Researcher: The target is DUF6471 domain-containing protein from Paraburkholderia caribensis, possibly one domain of it, numbered along the chain: MTKTSSSGNSSEYELTARLLLKKQLLEHKITYKELSARLARKGIQESPRTIAQKLMRGRFQMAFFLQCMRAIGVEKVTLQCVPIEEEEDGELVENQ
The binder is a nanobody, numbered the same sequential way, and it starts as: QVQLVESGGGLVQAGDSLRLSCAASGRIFSASSMGWFRQAPGKERERVASIHNLVGFTDYADSVKGRFTISRDNAKRTLYLQMNTLKPEDTAVYYCAARTWSGRDYWGQGTQVTVSS

This is the structural model for those sequences.
Amino acid sequence: MTKTSSSGNSSEYELTARLLLKKQLLEHKITYKELSARLARKGIQESPRTIAQKLMRGRFQMAFFLQCMRAIGVEKVTLQCVPIEEEEDGELVENQ
Amino acid sequence: QVQLVESGGGLVQAGDSLRLSCAASGRIFSASSMGWFRQAPGKERERVASIHNLVGFTDYADSVKGRFTISRDNAKRTLYLQMNTLKPEDTAVYYCAARTWSGRDYWGQGTQVTVSS
Repeated sequence: MTKTSSSGNSSEYELTARLLLKKQLLEHKITYKELSARLARKGIQESPRTIAQKLMRGRFQMAFFLQCMRAIGVEKVTLQCVPIEEEEDGELVENQ
Repeated sequence: QVQLVESGGGLVQAGDSLRLSCAASGRIFSASSMGWFRQAPGKERERVASIHNLVGFTDYADSVKGRFTISRDNAKRTLYLQMNTLKPEDTAVYYCAARTWSGRDYWGQGTQVTVSS
């Protein structure tokens, strides 16, 4: 069953952060329990429950994201940021 | 002006495939996420598939997993839904939707898909 995005999340940026971290964990097949253990071996105390809460909120600090990447062995993440588009005069035109 | 325009619906037989297209104009293709929803007669609208535009994370309703695929073509500014192994219960009006970075939702007009047994 796919976990749904919380309708209480007030920011699409929080959703984006959650999905970025979640995607990395899924791609490397890392459970919250395993992430917790790896973080602990690096001196970072985060229970599996606390990790789950941080992902659900999407408000974790960037420092936490970097700790997670190091714990799972990811040295490079390429992030496509929100596009910056020029202001449209009135509306989108149909041909450009 | 923001528009989402669906196309590709029609009448097909069970087991057939269809590909729905959603042409997005304006800033809406740069929305935070896009997706497909459907509404069958007498039922509430339900999510079919969604894609997060920056992360690429996709999500599907259990009833369509393995049969439907959502994708984007950035050059054509078009969202697709490839529907394989169609069943009569897939009969519905299919809507393209997008959610902006401010959390506002935009909807297309819908395209009818009818699957006969």
Its structures and its binding effects are all computed; they may be plausible, but nothing here is measured.

Researcher: The first step pairs two CDR1 substitutions, G26N and S30N. G26 has no steady target contact; S30 packs against the target's P83 and hydrogen-bonds to its E85. Weaker or stronger predicted binding?

Modeller: Neither; the prediction puts it level with the parent, which stays. N26 still finds no steady partner. N30 keeps P83 but loses the bond to E85, and the pose shifts. The contacts don't show why that loss costs nothing.

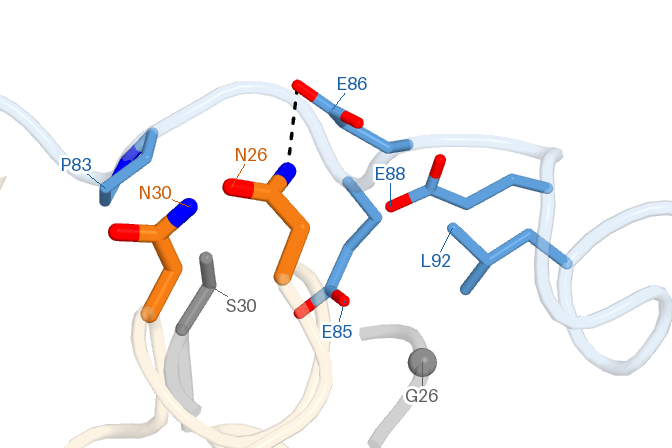
Close-up of G26N and S30N, with old side chains gray, new ones orange, and target residues P83, E85, E86, E88 and L92 blue. The close-ups each come from a single predicted structure, whose polar contacts are dashed; some don't hold up in repeat predictions, and the text doesn't count them.

Researcher: Next, S32P in CDR1 with G103L in CDR3. S32 hydrogen-bonds to the target's E12 and packs on it, while G103 only grazes E12. How would you rate the pair for predicted binding?

Modeller: Harmful, most likely, and by a large margin, so the parent stays. The model finds no pose it trusts, so new contacts can't be read. One plausible reason is that two greasy side chains suit a charged glutamate poorly, and proline can't replace serine's hydroxyl.

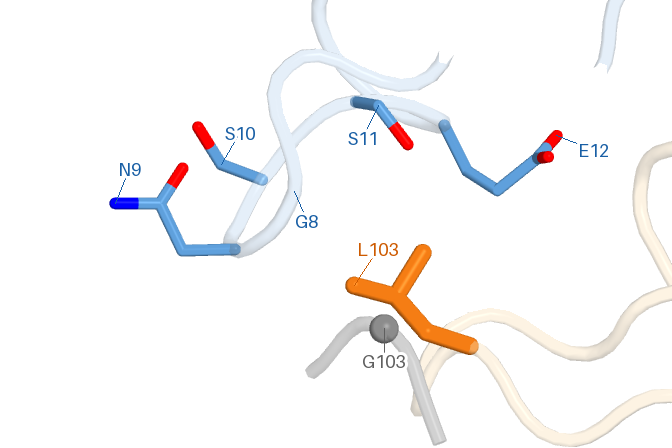
Close-up of G103L, with target residues G8, N9, S10, S11 and E12.

Researcher: Now three in CDR2: H52N, L54F and T58I. H52 hydrogen-bonds to the target's T16 and packs on T16 and L19. L54 packs on Q80, C81 and V82. T58 has no steady contact. Good or bad for predicted binding?

Modeller: Neither good nor bad, by prediction; the parent is unchanged. N52 keeps the T16 hydrogen bond and the L19 packing. F54 covers T16, L79, Q80 and C81, with a backbone-to-backbone hydrogen bond to Q80. I58 still touches nothing steadily. In the shifted pose R99 gains M1, but S30 loses P83 and E85, and V55 loses its packing on K23. Gains and losses may simply offset.

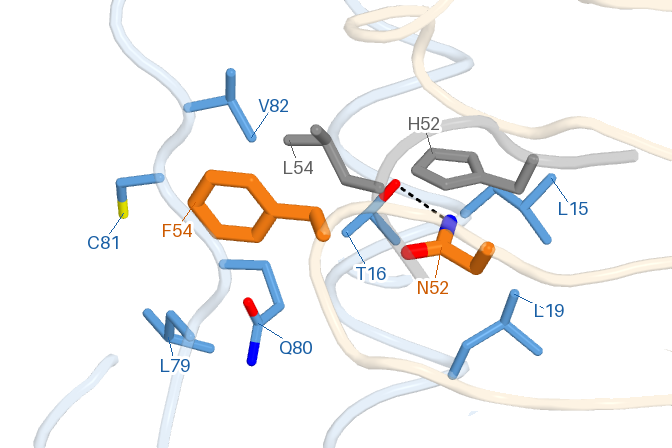
Close-up of H52N and L54F, with target residues L15, T16, L19, L79, Q80, C81 and V82.

Researcher: H52N again, now with F57Y in CDR2 and G103S in CDR3. F57 packs on the target's L19, K22 and L26; H52 and G103 are as described before. What is the effect on predicted affinity?

Modeller: Predicted affinity increases, so all three substitutions carry forward into a new parent. N52 again keeps its T16 hydrogen bond. Y57 holds the old packing, adds K23 and hydrogen-bonds to K22, while S103 hydrogen-bonds to E12. The two added hydroxyls probably help by giving polar partners to charged residues, though the step can't divide the credit.

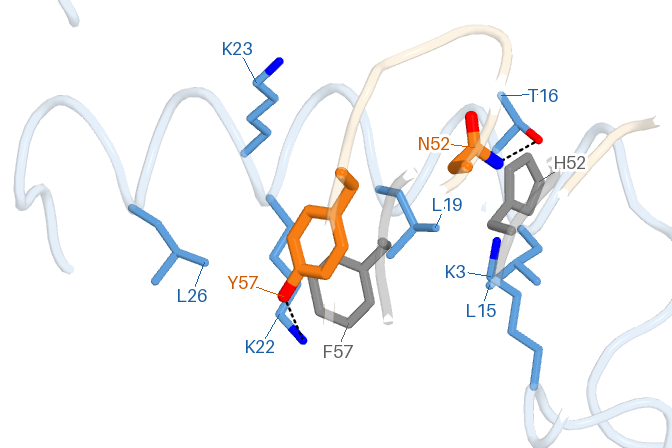
Close-up of H52N and F57Y, with target residues K3, L15, T16, L19, K22, K23 and L26.

Researcher: From that parent, R27E and S30D in CDR1 with D105A in CDR3. R27 brushes the target's E88 and D89, S30 packs on V82, and D105 brushes M1. How would you describe the impact on predicted binding?

Modeller: Strongly negative, most likely; the parent stays. No reliable pose emerges. The likely trouble is charge: two new acids face a target stretch, E85 to D89, that is already rich in acids, and an arginine is lost there.

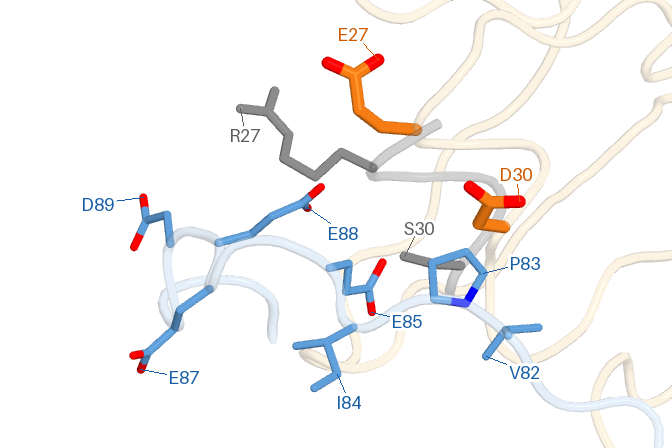
Close-up of R27E and S30D, with target residues V82, P83, I84, E85, E87, E88 and D89.

Researcher: Then S30W in CDR1 with N53I in CDR2. S30 packs on the target's V82; N53 only skims Q80. Is the result predicted to be weaker or stronger?

Modeller: Stronger, by prediction, and both substitutions join the parent. W30 packs on V82, P83 and E86, while I53 still only skims Q80. The pose shifts, N52 now packs on T16 too, and framework R77 moves its salt bridge from E85 to E86. Tryptophan's broad aromatic surface probably suits V82 and P83, but I53 came along with it.

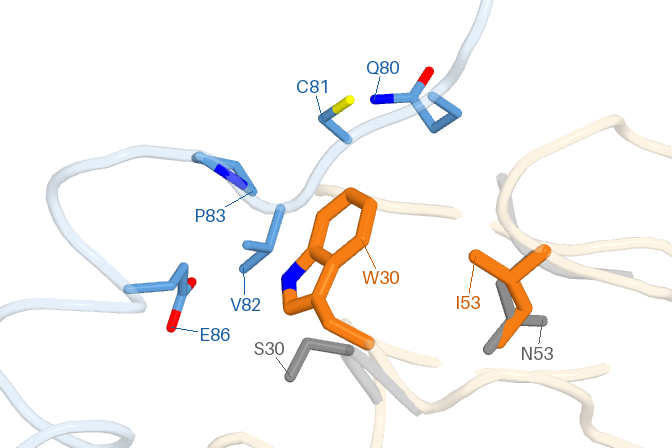
Close-up of S30W and N53I, the old binder laid onto the new pose, with target residues Q80, C81, V82, P83 and E86.

Researcher: R27I and S32R in CDR1, with S103D in CDR3. R27 packs on the target's G90, S32 hydrogen-bonds to E12, and S103 packs on E12 and hydrogen-bonds to it and to S11. How does this rate for predicted binding?

Modeller: Harmful, most likely, and severely so; the parent stays. I27 packs on G90 and E94, and R32 even forms a salt bridge with E12. But D103 sits close to E12 with the same negative charge, a likely source of repulsion. N52 loses its packing on T16, and R99 its packing on E12.

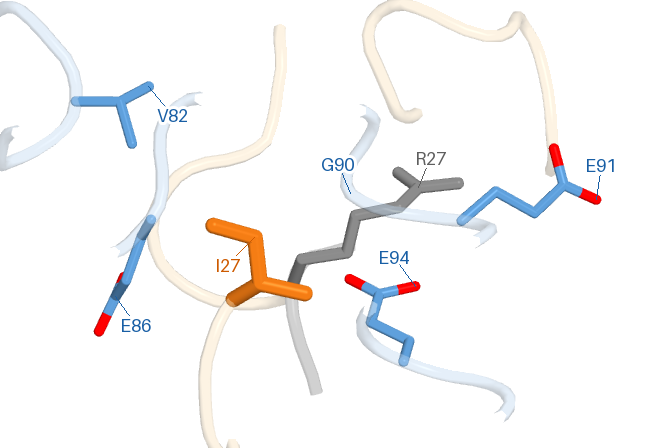
Close-up of R27I, with target residues V82, E86, G90, E91 and E94.

Researcher: G26T in CDR1, T58I in CDR2 and S102T in CDR3. G26 and T58 have no steady target contact, and S102 just grazes N9. Good or bad for predicted binding?

Modeller: Good, by prediction, and all three carry forward. T26 packs on the target's E86, while I58 and T102 have no steady contact. V55 gains T16, though W30 loses its packing on E86. Threonine may help by offering a side chain where glycine has none, but the contacts don't settle what the other two contribute.

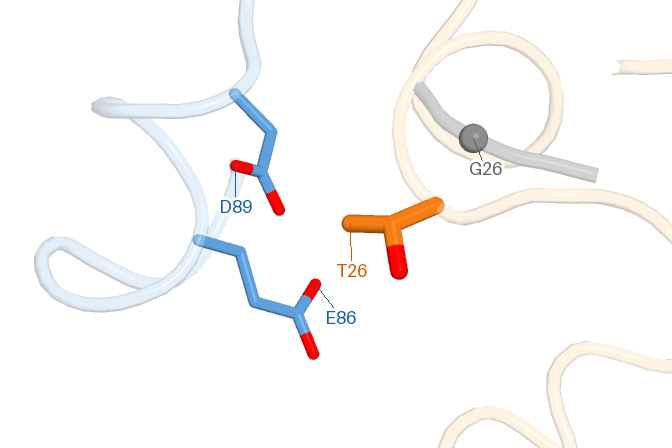
Close-up of G26T, with target residues E86 and D89.

Researcher: Three in CDR2: N52Q, V55T and G56D. N52 hydrogen-bonds to the target's T16 and packs on T16 and L19. V55 packs on T16, L19 and L20, with a backbone hydrogen bond to K23, which G56 grazes. What happens to predicted affinity?

Modeller: Predicted affinity decreases sharply, and the parent stays. The model can't place this binder with confidence. A possible factor is the more polar threonine replacing valine beside two leucines, but nothing separates the three.

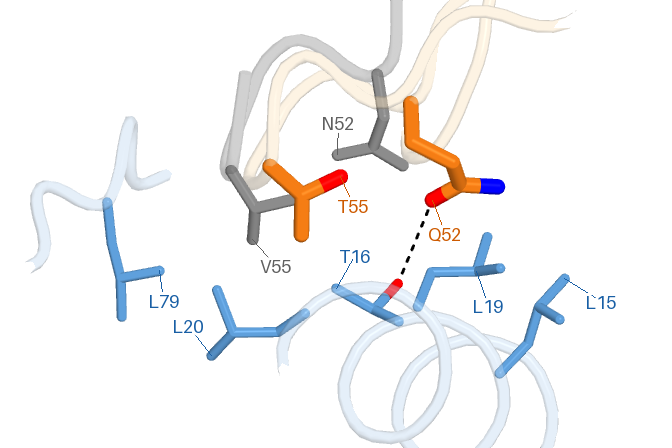
Close-up of N52Q and V55T, with target residues L15, T16, L19, L20 and L79.

Researcher: T26G and W30R in CDR1, with Y57F in CDR2. T26 packs on the target's E86. W30 packs on Q80, C81, V82 and P83 and hydrogen-bonds to E86. Y57 packs on L19, K22, K23 and L26. How would you describe the predicted impact?

Modeller: Negative, most likely, so the parent stays. G26 touches nothing steadily and R30 keeps only V82, while F57 holds all of Y57's packing. The pose shifts, and N52 and V55 lose T16 as L54 loses C81. Arginine's charge probably doesn't make up for the lost aromatic surface.

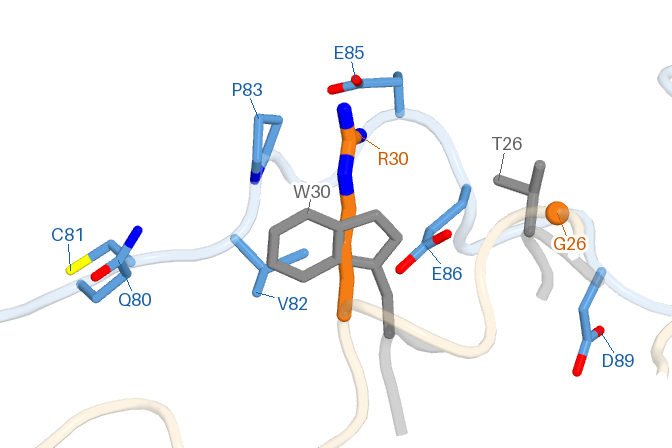
Close-up of T26G and W30R, with target residues Q80, C81, V82, P83, E85, E86 and D89.

Researcher: T26G again, now with W30S and, in CDR2, L54A. L54 packs on the target's T16, L79 and C81 and shares a backbone-to-backbone hydrogen bond with Q80. Weaker or stronger, by prediction?

Modeller: Weaker, by prediction; the parent holds. G26 has no steady contact, S30 packs only on I84, and A54 keeps just the backbone bond to Q80. The pose shifts, and R77 loses its salt bridge with E86. Small side chains probably leave too much of the surface uncovered.

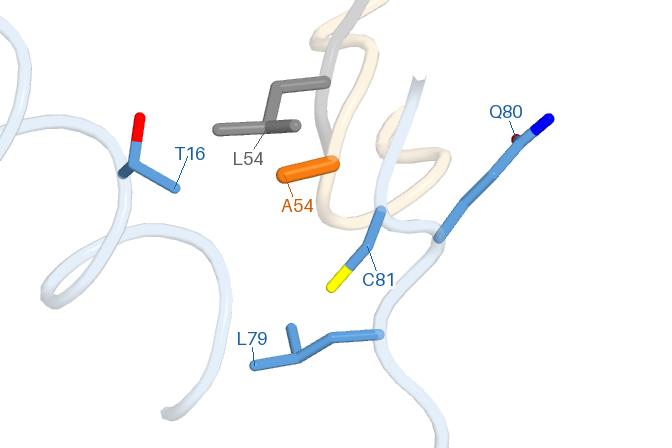
Close-up of L54A, with target residues T16, L79, Q80 and C81.

Researcher: R27S in CDR1, with T100G and S103N in CDR3. R27 brushes the target's E91, T100 brushes E12, and S103 hydrogen-bonds to E12 and packs on it. Rate that for predicted binding.

Modeller: Harmful, most likely, and heavily; the parent stays. S27 just touches L92, G100 still grazes E12, and N103 only skims T4 and E12. The pose shifts, costing N52 and V55 their packing on T16. The lost hydrogen bond at 103 is a likely contributor.

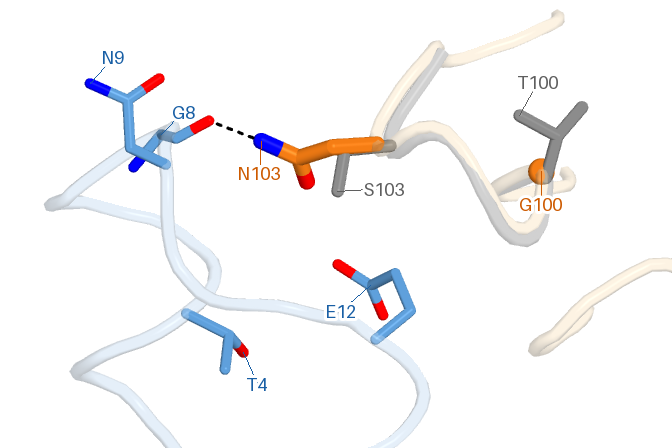
Close-up of T100G and S103N, the old binder laid onto the new pose, with target residues T4, G8, N9 and E12.

Researcher: L54W and Y57F in CDR2, with W101F in CDR3. W101 packs on the target's E12, Y13 and T16; L54 and Y57 are as before. Good or bad for predicted binding?

Modeller: Bad, by prediction, and by a wide margin, so no change of parent. W54 packs on T16, Q80 and C81 and keeps the backbone bond to Q80. F57 matches Y57's packing, but F101 loses T16. Around them the pose shifts, and W30 loses C81. The smaller ring at 101 may be part of the cost.

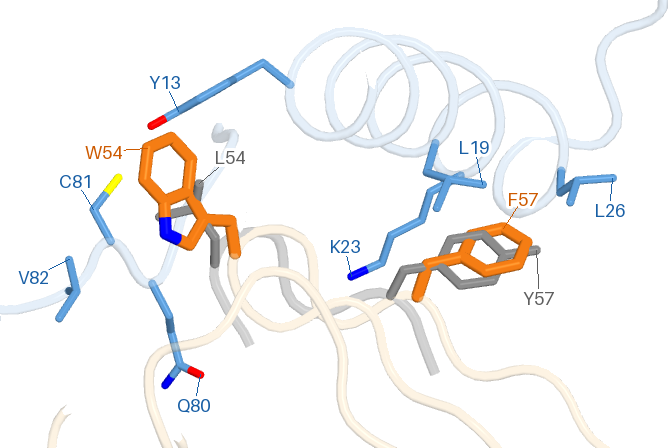
Close-up of L54W and Y57F, with target residues Y13, L19, K23, L26, Q80, C81 and V82.

Researcher: L54W once more, this time with S103G in CDR3. The parent's L54 and S103 contacts are unchanged. What is the effect on predicted affinity?

Modeller: Predicted affinity decreases, and the parent stays. W54 packs on Y13, T16 and C81 and keeps the Q80 backbone bond, but G103 merely grazes E12. V55 gains K23 while losing T16 and L19. Without a side chain, glycine can't supply serine's hydrogen bond, which probably matters here.

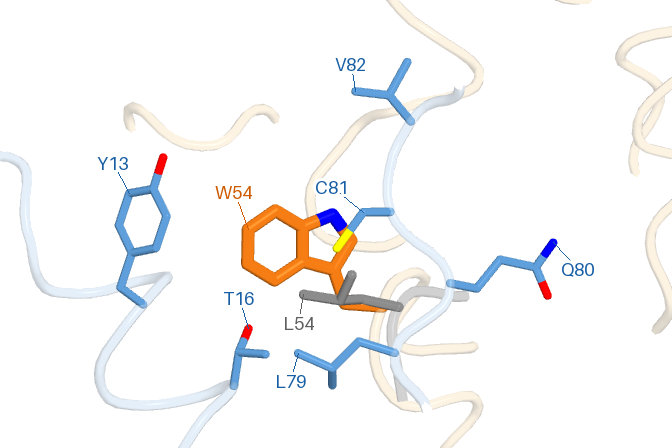
Close-up of L54W, with target residues Y13, T16, L79, Q80, C81 and V82.

Researcher: R27Y in CDR1 with L54Q in CDR2. R27 brushes the target's E91, and L54 packs as before. How would you describe the impact on predicted binding?

Modeller: Negative, most likely; the parent remains. Y27 now packs on E91. Q54 adds a side-chain hydrogen bond to Q80's backbone but packs only on L79, and W30 loses both C81 and its bond to E86. A polar side chain probably fits this greasy spot less well than leucine.

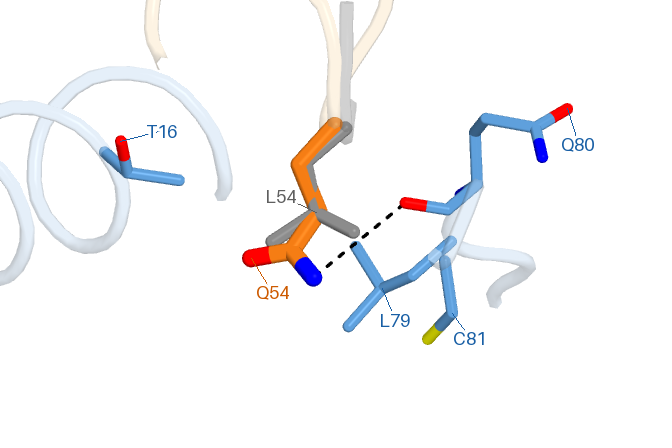
Close-up of L54Q, with target residues T16, L79, Q80 and C81.

Researcher: W30V, N52H and R99F, one in each CDR. R99 packs on the target's E12; W30 and N52 have the contacts already given. Weaker or stronger, by prediction?

Modeller: Much weaker, by prediction, so the parent stays. No trustworthy pose comes out, so the contacts can't explain it. Losing arginine's positive charge beside E12 is one plausible factor.

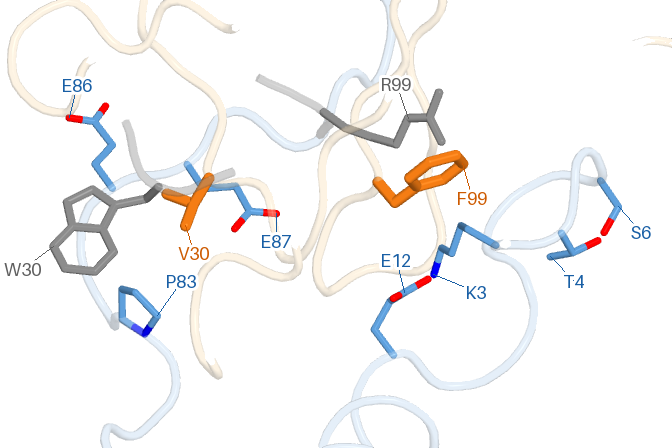
Close-up of W30V and R99F, with target residues K3, T4, S6, E12, P83, E86 and E87.

Researcher: W30S, I53N and W101F, again one per CDR. I53 only skims the target's Q80; both tryptophans pack as before. Rate it for predicted binding.

Modeller: Harmful, most likely, and badly so; the parent is kept. S30 holds only V82, N53 still skims Q80, and F101 holds only Y13. R99 gains a salt bridge with E12 in the shifted pose, yet that doesn't rescue the prediction. Two smaller side chains in place of tryptophans probably give up too much packing.

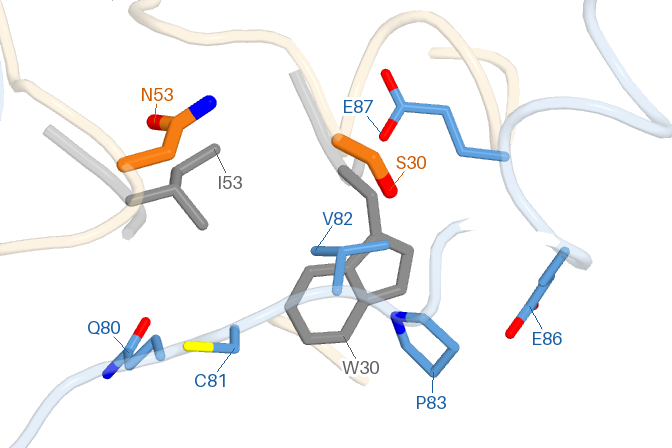
Close-up of W30S and I53N, with target residues Q80, C81, V82, P83, E86 and E87.

Researcher: W30I in CDR1 with V55I in CDR2, where V55 packs on the target's T16, L19 and L20 and its backbone bonds to K23. Good or bad for predicted binding?

Modeller: Bad, by prediction, and the parent stays. I55 reproduces every V55 contact, but I30 just grazes E87. The pose shifts; T26 loses E86 and N52 loses L19, though R99 gains a salt bridge with E12. Isoleucine is greasy but lacks tryptophan's size and aromatic ring, which probably counts at 30.

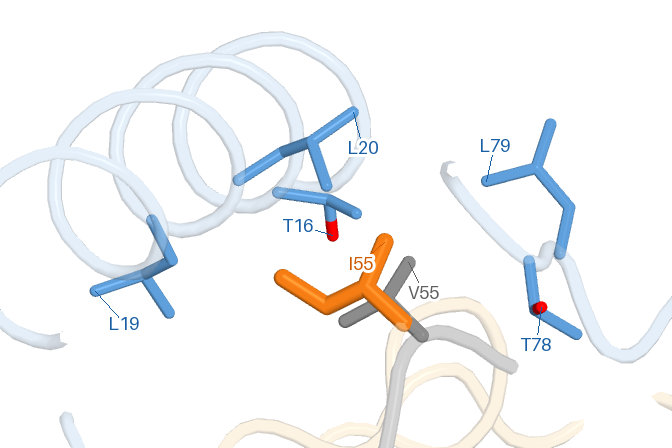
Close-up of V55I, with target residues T16, L19, L20, T78 and L79.

Researcher: T26G, W30S and W101F together. T26 packs on the target's E86, and the two tryptophans are as before. What is the effect on predicted affinity?

Modeller: Predicted affinity decreases greatly, so the parent stays. G26 has no steady contact, S30 only brushes P83, I84 and E85, and F101 keeps E12 and Y13 but not T16. The pose shifts and R77 loses its salt bridge with E86. Lost aromatic bulk is again the likely theme.

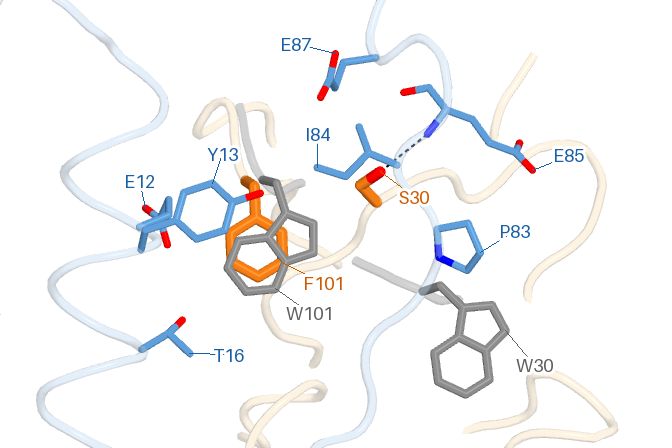
Close-up of W30S and W101F, the old binder laid onto the new pose, with target residues E12, Y13, T16, P83, I84, E85 and E87.

Researcher: Which design is the overall best?

Modeller: The parent formed by G26T, T58I and S102T, which also carries S30W, H52N, N53I, F57Y and G103S. It is predicted to bind far better than the start, with moderate confidence in its interface: QVQLVESGGGLVQAGDSLRLSCAASTRIFWASSMGWFRQAPGKERERVASINILVGYIDYADSVKGRFTISRDNAKRTLYLQMNTLKPEDTAVYYCAARTWTSRDYWGQGTQVTVSS

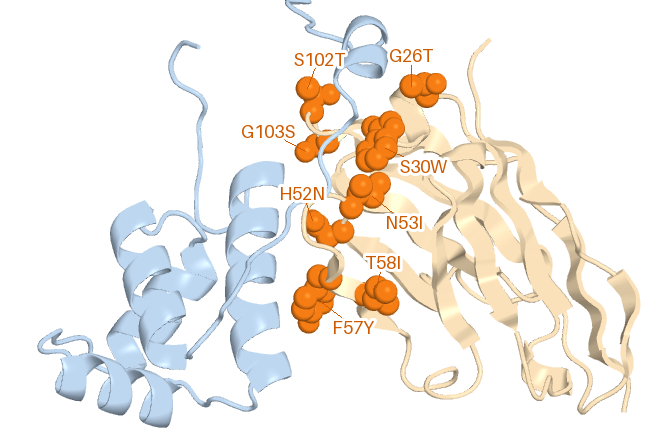
The whole final complex, target pale blue and binder pale orange, with side chains that differ from the start as orange spheres.

Researcher: So what does this target want from a binder?

Modeller: The predictions favor three kinds of contact. The first is broad, greasy cover. W30 lies over Q80 to P83, and every replacement of it falls in a losing step. W101 packs on E12, Y13 and T16, and W101F appears only in steps with large predicted losses. L54 prefers a greasy side chain of middling size: phenylalanine is neutral in the early parent, while alanine, glutamine and tryptophan all sit in losing combinations. V55 belongs against L19 and L20, and Y57 against L19, L26 and the lysines.

The second is small polar groups at the right spots. N52 bonds to T16, and S32 and S103 bond to E12. At 103, leucine, aspartate and asparagine come with large predicted losses, and glycine with a plain one.

The third is positive charge facing the target's acids. R77 pairs with E86 and is never varied. R99 lies against E12. R27 touches little, yet all four of its replacements accompany losses, so keeping it looks prudent.

What to avoid is new acid near E12 or the E85 to E91 stretch, and shrinking the tryptophans. Every step combines substitutions, so these are leanings for each position, not isolated effects.